The target was preprotein translocase subunit YajC from a Dehalococcoidia bacterium, possibly a single domain of it.

Target sequence: MMYFLMIRPQRKRQKEHQQLMEELKRGDRVITAGGVYGVIETISDDSVVIKVESGATMRVARNSVAGKREK

Starting antibody Fv, with heavy chain (HC) and light chain (LC) each numbered sequentially: VH: EVQLQQPGPVLVKPGPSVKISCKASGFTITKSHIHWVKQSHGKSLEWIGLVYGGTGKTYYNQQFKGKATLTVDTSSSTAYMDLNSLTSEDSAVYYCTRTRRTDDDPDVWGTGTTVTVSS VL: QIVLTQSPALMAASPGEKVTITCSVSSSSIYGDLHWYQQKSETSPKPWIYGTSNLVSGVPVRFSGSGSGTSYSLTISSMEAEDAATYYCQQDNPRTWTFGGGTKLEIK

Predicted starting complex, target first:
């Protein structure tokens, strides 16, 4: 019983993050684990380049993308 | 060499379903996205949908929801499209094509499968 | 909904002529780029130009792509017989693909 209550939510978050990693595309509006907002300009196997509000670009680890923003 | 192999032409009757395979060789299907495209005679290409090779998640063109079902079997490196409730309007050439989960564009197309639905 | 309109639908060119094929995107905004495919009779489409202007490996340098916003083009600087084919533009607009109607290019 305790195993399912504590382990299942963690597995769900891991699966959701894996799906996010597989679905990233150019033009997606994202937020990084460090709280930086940006728009994806390029995607590679282990990194993404995002364009931030100032127009600057930065390369971040692909797995550091924490979420997408719909709008 | 990177390839997507599809079966040769199939002739089927209206009503039942057909399942078309798309076998990947020379690359890792789990790091790829497999798209399916319909080309009717004398018409342009229509996007059916995609399946993510790593997760099996699917997205469909609304016009093909309920008509097409996309799956992937990672153990055999094969993607599948199942077309149900066949009518003559399903007669077309069906292609699978790979995009990687990186910024690369589609770089490999399958050989195409001609489906002919005849009464 | 995104609509890609190719022009012309059909054209012919003599060897050595410059060829330009256009693809107009509807009023919808896109964040990606435009891709081009070459298809010859009885064969699958071949990726030809990706990211608006990047030639796929093996594509002759006489091909080029350009454009931005809602207007894109594929250009052949000097037509050759092997270039006779149908050309399709295609747009990846997050999670969906839309194809143009095609331009059939014939050798005169």

All structures and binding effects here were computed, and none was measured.

The HC D105→Y, LC D33→W variant probably bound the target better, by prediction. In CDR-L1, LC D33 had formed a salt bridge with target R26, and the tryptophan lay against that arginine instead. An aromatic face can suit an arginine, although neither edit was tested alone. HC D105, in CDR-H3, had grazed target R26, while the tyrosine made no lasting contact. Both edits were kept.

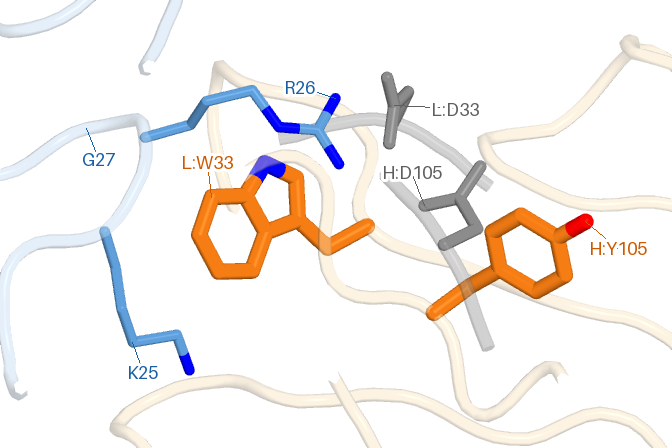
LC D33→W and HC D105→Y with target K25, R26 and G27, showing old side chains in gray, new ones in orange and target residues in blue. Here and below, any dashes link polar atoms that lie close in one sampled model; the description keeps to bonds found in a majority of the models.

Predicted binding after HC K57→R and LC G32→L was tentatively improved. In CDR-H2, the arginine preserved the lysine's salt bridge to target E23 and its contact with Q19, and also rested against E23, perhaps through its broader charged tip. LC position 32 made no stable contact either way. Elsewhere, HC D103 gained a salt bridge to target K25. Both edits were carried forward, their separate contributions unknown.

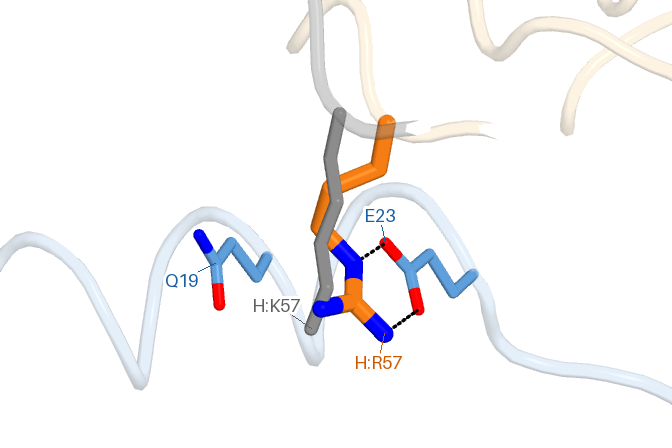
HC K57→R with target Q19 and E23.

When HC T30→I and LC D92→R were introduced, the computed verdict was severe impairment. LC D92, in CDR-L3, had held target R26 by a salt bridge and a backbone hydrogen bond. The arginine only skimmed target K25 and R26, plausibly repelled by them, and HC D103 lost its own bridge to R26. HC position 30 remained marginal to target E22. Neither edit was kept.

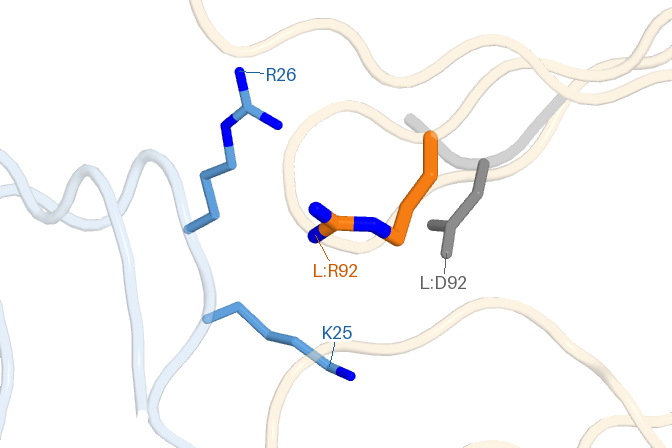
LC D92→R with target K25 and R26.

The affinity prediction for HC Y52→N with LC W33→F was a steep decline from the best design so far. HC Y52 had leaned on target E23, and LC W33 on target R26. Both replacements offered less surface, but the complex could not be placed reliably, so no new contacts could be read. The pair was dropped.

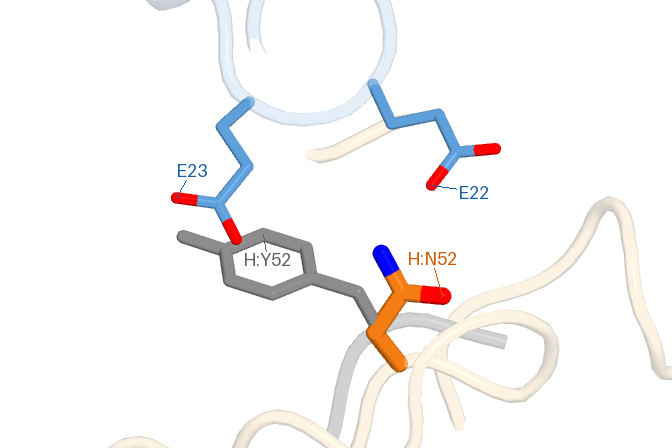
HC Y52→N with target E22 and E23.

The HC G54→E, LC D92→G variant was predicted to bind far worse. Again, no trustworthy arrangement emerged. The LC edit removed the acid that paired with target R26, while the HC edit put an acid where glycine had brushed target Q18, near the acidic E22. Either could have contributed, and neither was retained.

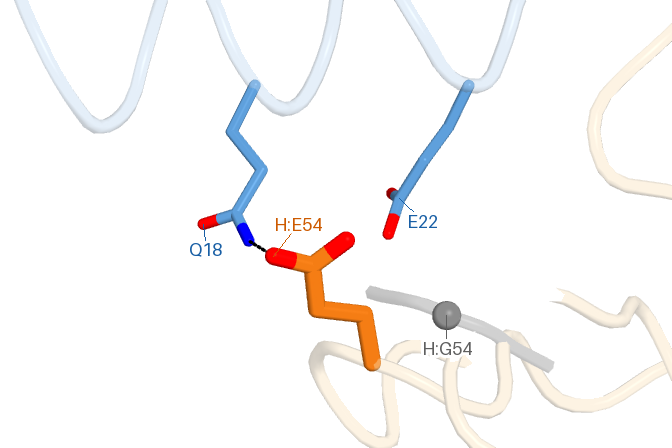
HC G54→E with target Q18 and E22.

Modelled binding after HC H33→E and LC Y31→D was sharply reduced. HC H33, in CDR-H1, traded its hydrogen bond to the target E22 backbone for a salt bridge to K25. LC Y31 had covered target R26, G27 and V39 and hydrogen-bonded to E41. The short aspartate kept only the G27 contact and a backbone hydrogen bond to R26. New charge pairing apparently could not offset the losses, and both edits were discarded.

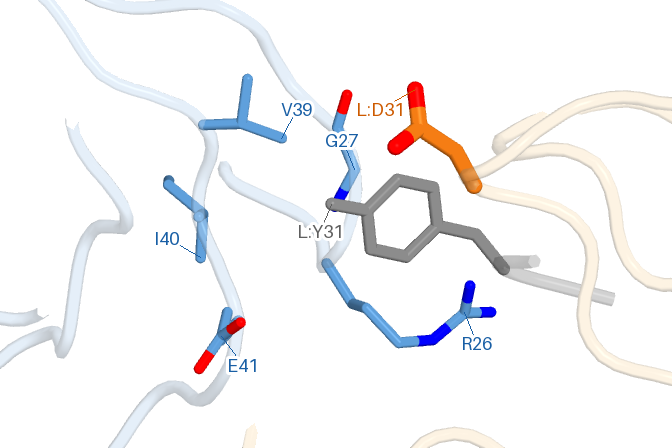
LC Y31→D with target R26, G27, V39 and E41.

With HC D103→L and LC Y31→D introduced, the predicted verdict was major impairment. HC D103, in CDR-H3, had bridged to target K25 and R26 and nestled against I43. Leucine could not pair with those charges, and neither new residue stayed in contact with the target. HC D104 and LC D92 picked up salt bridges to target K25, but the variant was set aside.

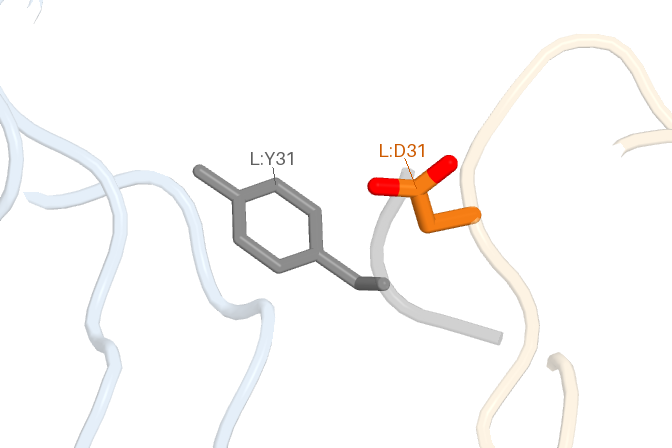
LC Y31→D, with the old binder laid onto the new pose and no target residue near enough to draw.

Computed affinity for HC R57→K with LC P94→D declined from the best design so far. The lysine lost the salt bridge to target E23 and hardly reached Q19. Lysine had made that bridge earlier, so the loss might have reflected a shifted pose. LC P94 had sat against target K25 and R26, whereas the aspartate only grazed K25 despite its complementary charge. Both edits were dropped.

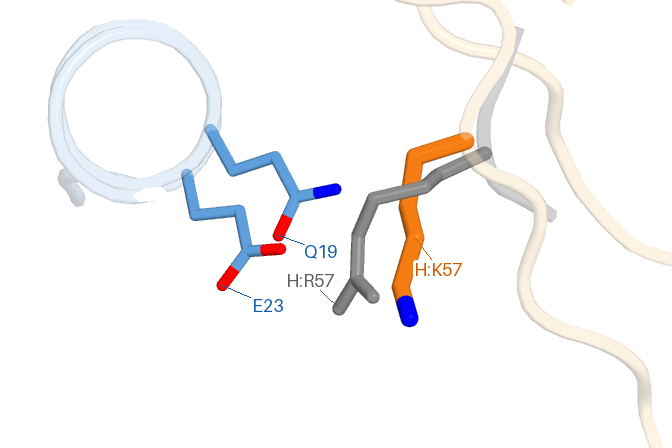
HC R57→K with target Q19 and E23.

The HC R101→W, LC Y31→D variant was expected to bind much worse. HC R101, in CDR-H3, had bridged to target E22 and D45, despite lying near the positive R62. Tryptophan touched target M21 and R62 and hydrogen-bonded to D45, but gave up both salt bridges. LC D31 kept only its backbone bond to target R26. Since every variant containing LC Y31→D had fared badly, the tryptophan's own effect was unclear. Neither edit stayed.

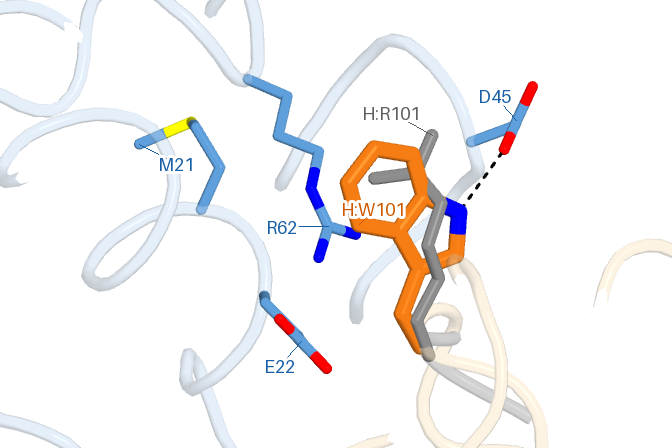
HC R101→W with target M21, E22, D45 and R62.

Predicted binding after LC W33→K was tentatively reduced. Lysine still lay against target R26, but put a positive charge where a broad ring had been, and HC R101 lost its bonds to target D45. This single edit suggested that the arginine was better served by an aromatic neighbour than a like-charged one. Tryptophan was retained.

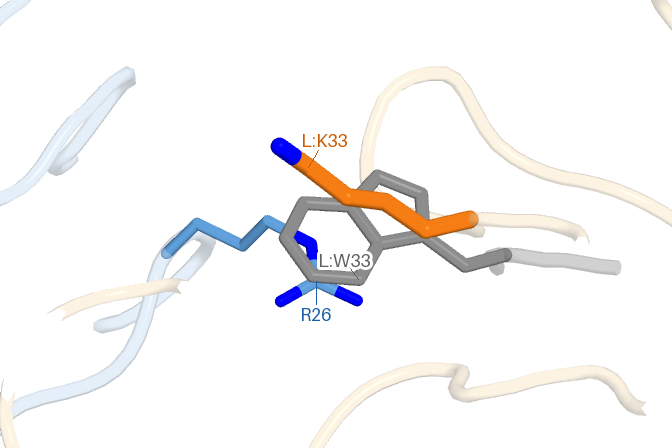
LC W33→K with target R26.

When HC T55→N and LC Y31→I were introduced, the modelled verdict was impairment. HC T55, in CDR-H2, had fitted against target Q19 and E22, while asparagine hydrogen-bonded to E23 instead. Isoleucine kept none of the LC tyrosine's contacts, hinting that hydrophobicity alone could not replace the ring's reach. HC R101 also lost its salt bridges, and the pair was discarded.

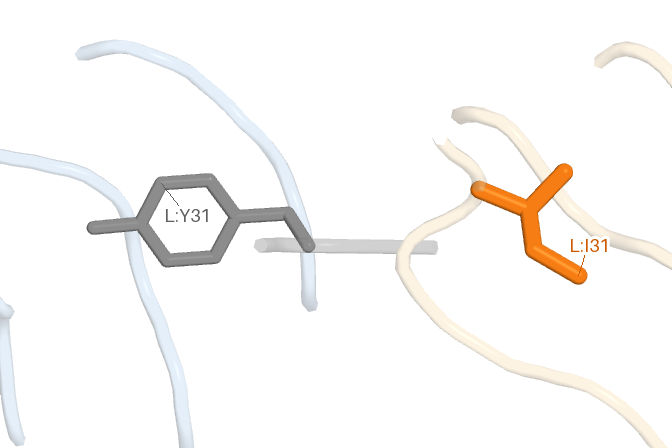
LC Y31→I, with the old binder laid onto the new pose and no target residue near enough to draw.

The affinity prediction for HC R101→I with HC T102→I was a decline from the best design so far. HC I102 rested on target S44 and D45 just as threonine had. HC I101 merely touched target E22, losing the salt bridges and the backbone hydrogen bond to R62. That made HC position 101 the likelier cause, though it was not isolated. Neither edit was kept.

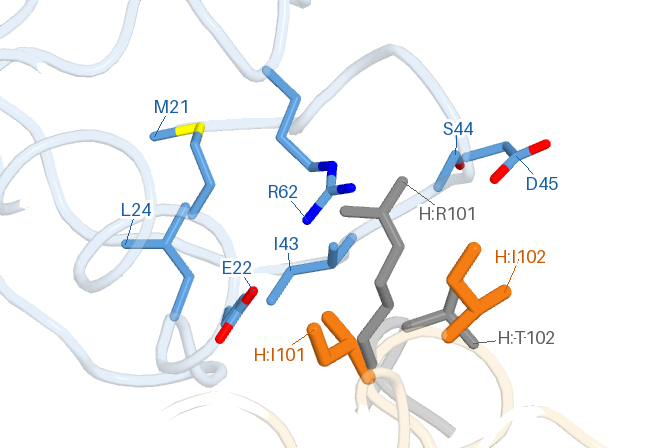
HC R101→I and HC T102→I with target E22, S44, D45 and R62.

The LC T96→P variant was predicted to bind better. Neither residue at this CDR-L3 position made sustained contact with the target. Elsewhere, HC Y52 settled against target E22, and the HC G54 and T55 backbones hydrogen-bonded to it, while the salt bridges from HC R101 to target D45 and HC D103 to target K25 disappeared. Proline may have stiffened the loop, but the contacts alone did not explain the gain. The edit was carried forward.

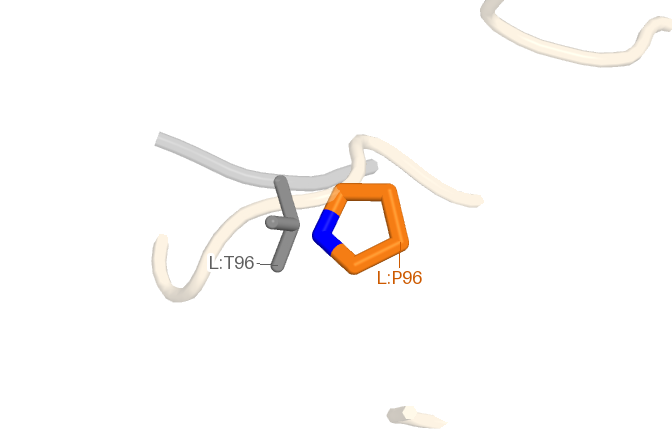
LC T96→P, with no target residue near enough to draw.

Computed binding after HC G53→A and LC D92→N was greatly reduced. Asparagine, similar in size to aspartate but neutral, lost the salt bridge to target R26. HC G53 had skimmed target E22; alanine made no lasting contact, and the neighbouring HC G54 and T55 lost their hydrogen bonds to E22. Lost charge, a disturbed glycine-rich turn or both could have been responsible. The pair was dropped.

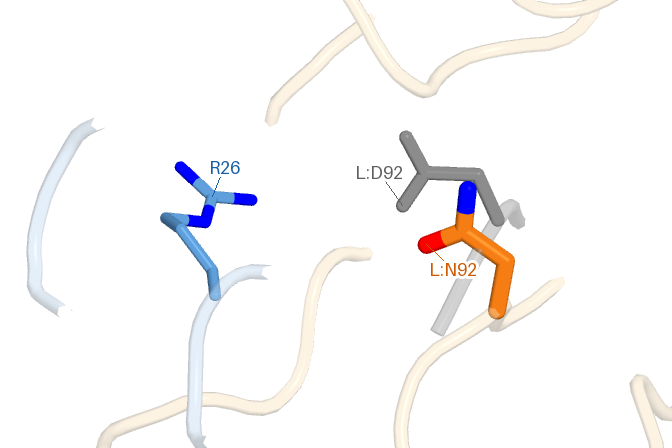
LC D92→N with target R26.

With LC N93→L introduced, the predicted verdict was severe impairment. The CDR-L3 asparagine had hydrogen-bonded to the target R26 backbone. Leucine pressed against target K25 and R26 but had no polar group to make that bond. As a lone edit, it suggested that the hydrogen bond was worth more than nonpolar contact here. Asparagine stayed.

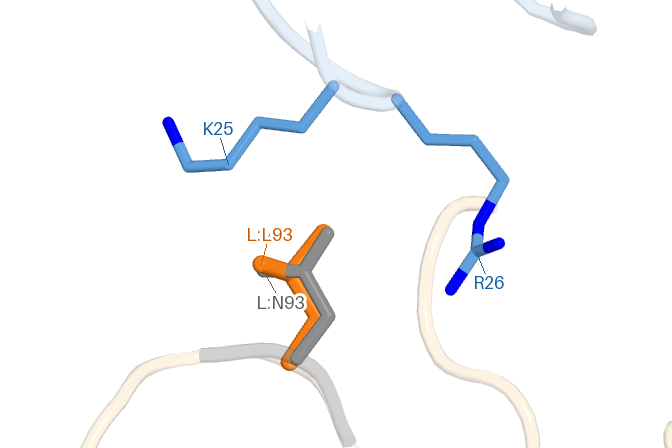
LC N93→L with target K25 and R26.

Modelled affinity for HC G54→Y showed no real departure from the best design so far. Tyrosine preserved the backbone hydrogen bond to target E22 and added contact with Q18. The site apparently had room for a ring but gained little from it, and glycine was retained.

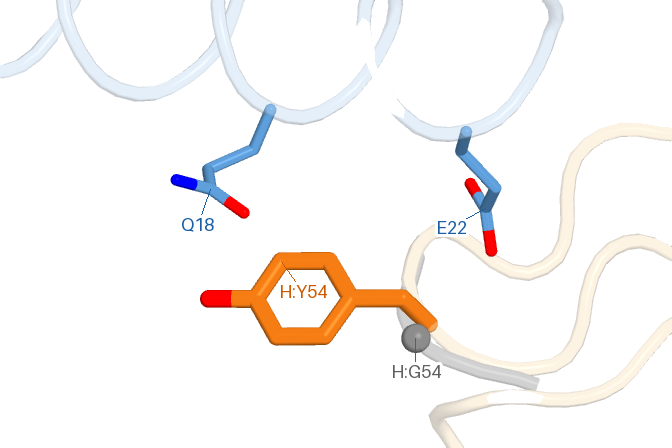
HC G54→Y with target Q18 and E22.

The best design overall carried HC K57→R and D105→Y with LC G32→L, D33→W and T96→P. It was predicted to bind far better than the start, with moderate confidence in the modelled interface.

Final sequence: VH: EVQLQQPGPVLVKPGPSVKISCKASGFTITKSHIHWVKQSHGKSLEWIGLVYGGTGRTYYNQQFKGKATLTVDTSSSTAYMDLNSLTSEDSAVYYCTRTRRTDDYPDVWGTGTTVTVSS VL: QIVLTQSPALMAASPGEKVTITCSVSSSSIYLWLHWYQQKSETSPKPWIYGTSNLVSGVPVRFSGSGSGTSYSLTISSMEAEDAATYYCQQDNPRPWTFGGGTKLEIK

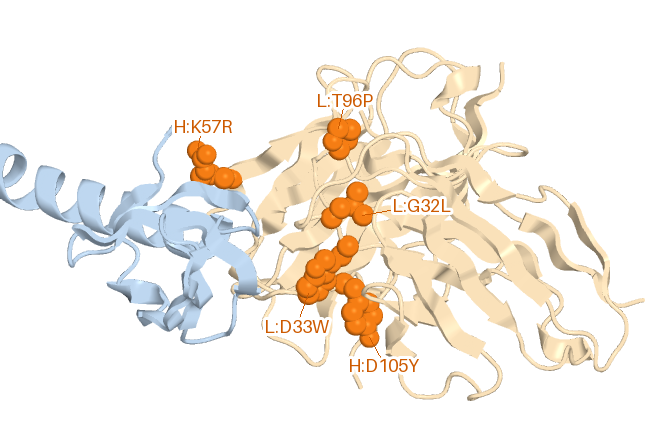
The final complex, with the target in pale blue, the binder in pale orange and side chains that differ from the start as orange spheres.

The predictions favored surrounding the target's R26 loop with acids, aromatics and a backbone-binding amide. HC D103 and LC D92 supplied the salt bridges, LC W33 lay against the arginine, and LC Y31 extended over target G27 and V39. LC N93 bonded to the R26 backbone. Single edits supported LC W33 and N93 directly, while evidence for the others came from paired edits.

On the target helix bearing Q19, E22 and E23, the predictions favored a positive HC R57, an aromatic HC Y52, and hydrogen bonds from HC H33, T55 and the G54 backbone. Arginine at HC 101 fared better than the variants with nonpolar replacements, although its salt bridges did not persist. Proline at LC 96 helped without steady target contact. The changes to avoid, by these predictions, were positive charge beside target R26, removal of its acidic partners, loss of the LC Y31 ring, and trading the LC N93 hydrogen bond for hydrophobic bulk.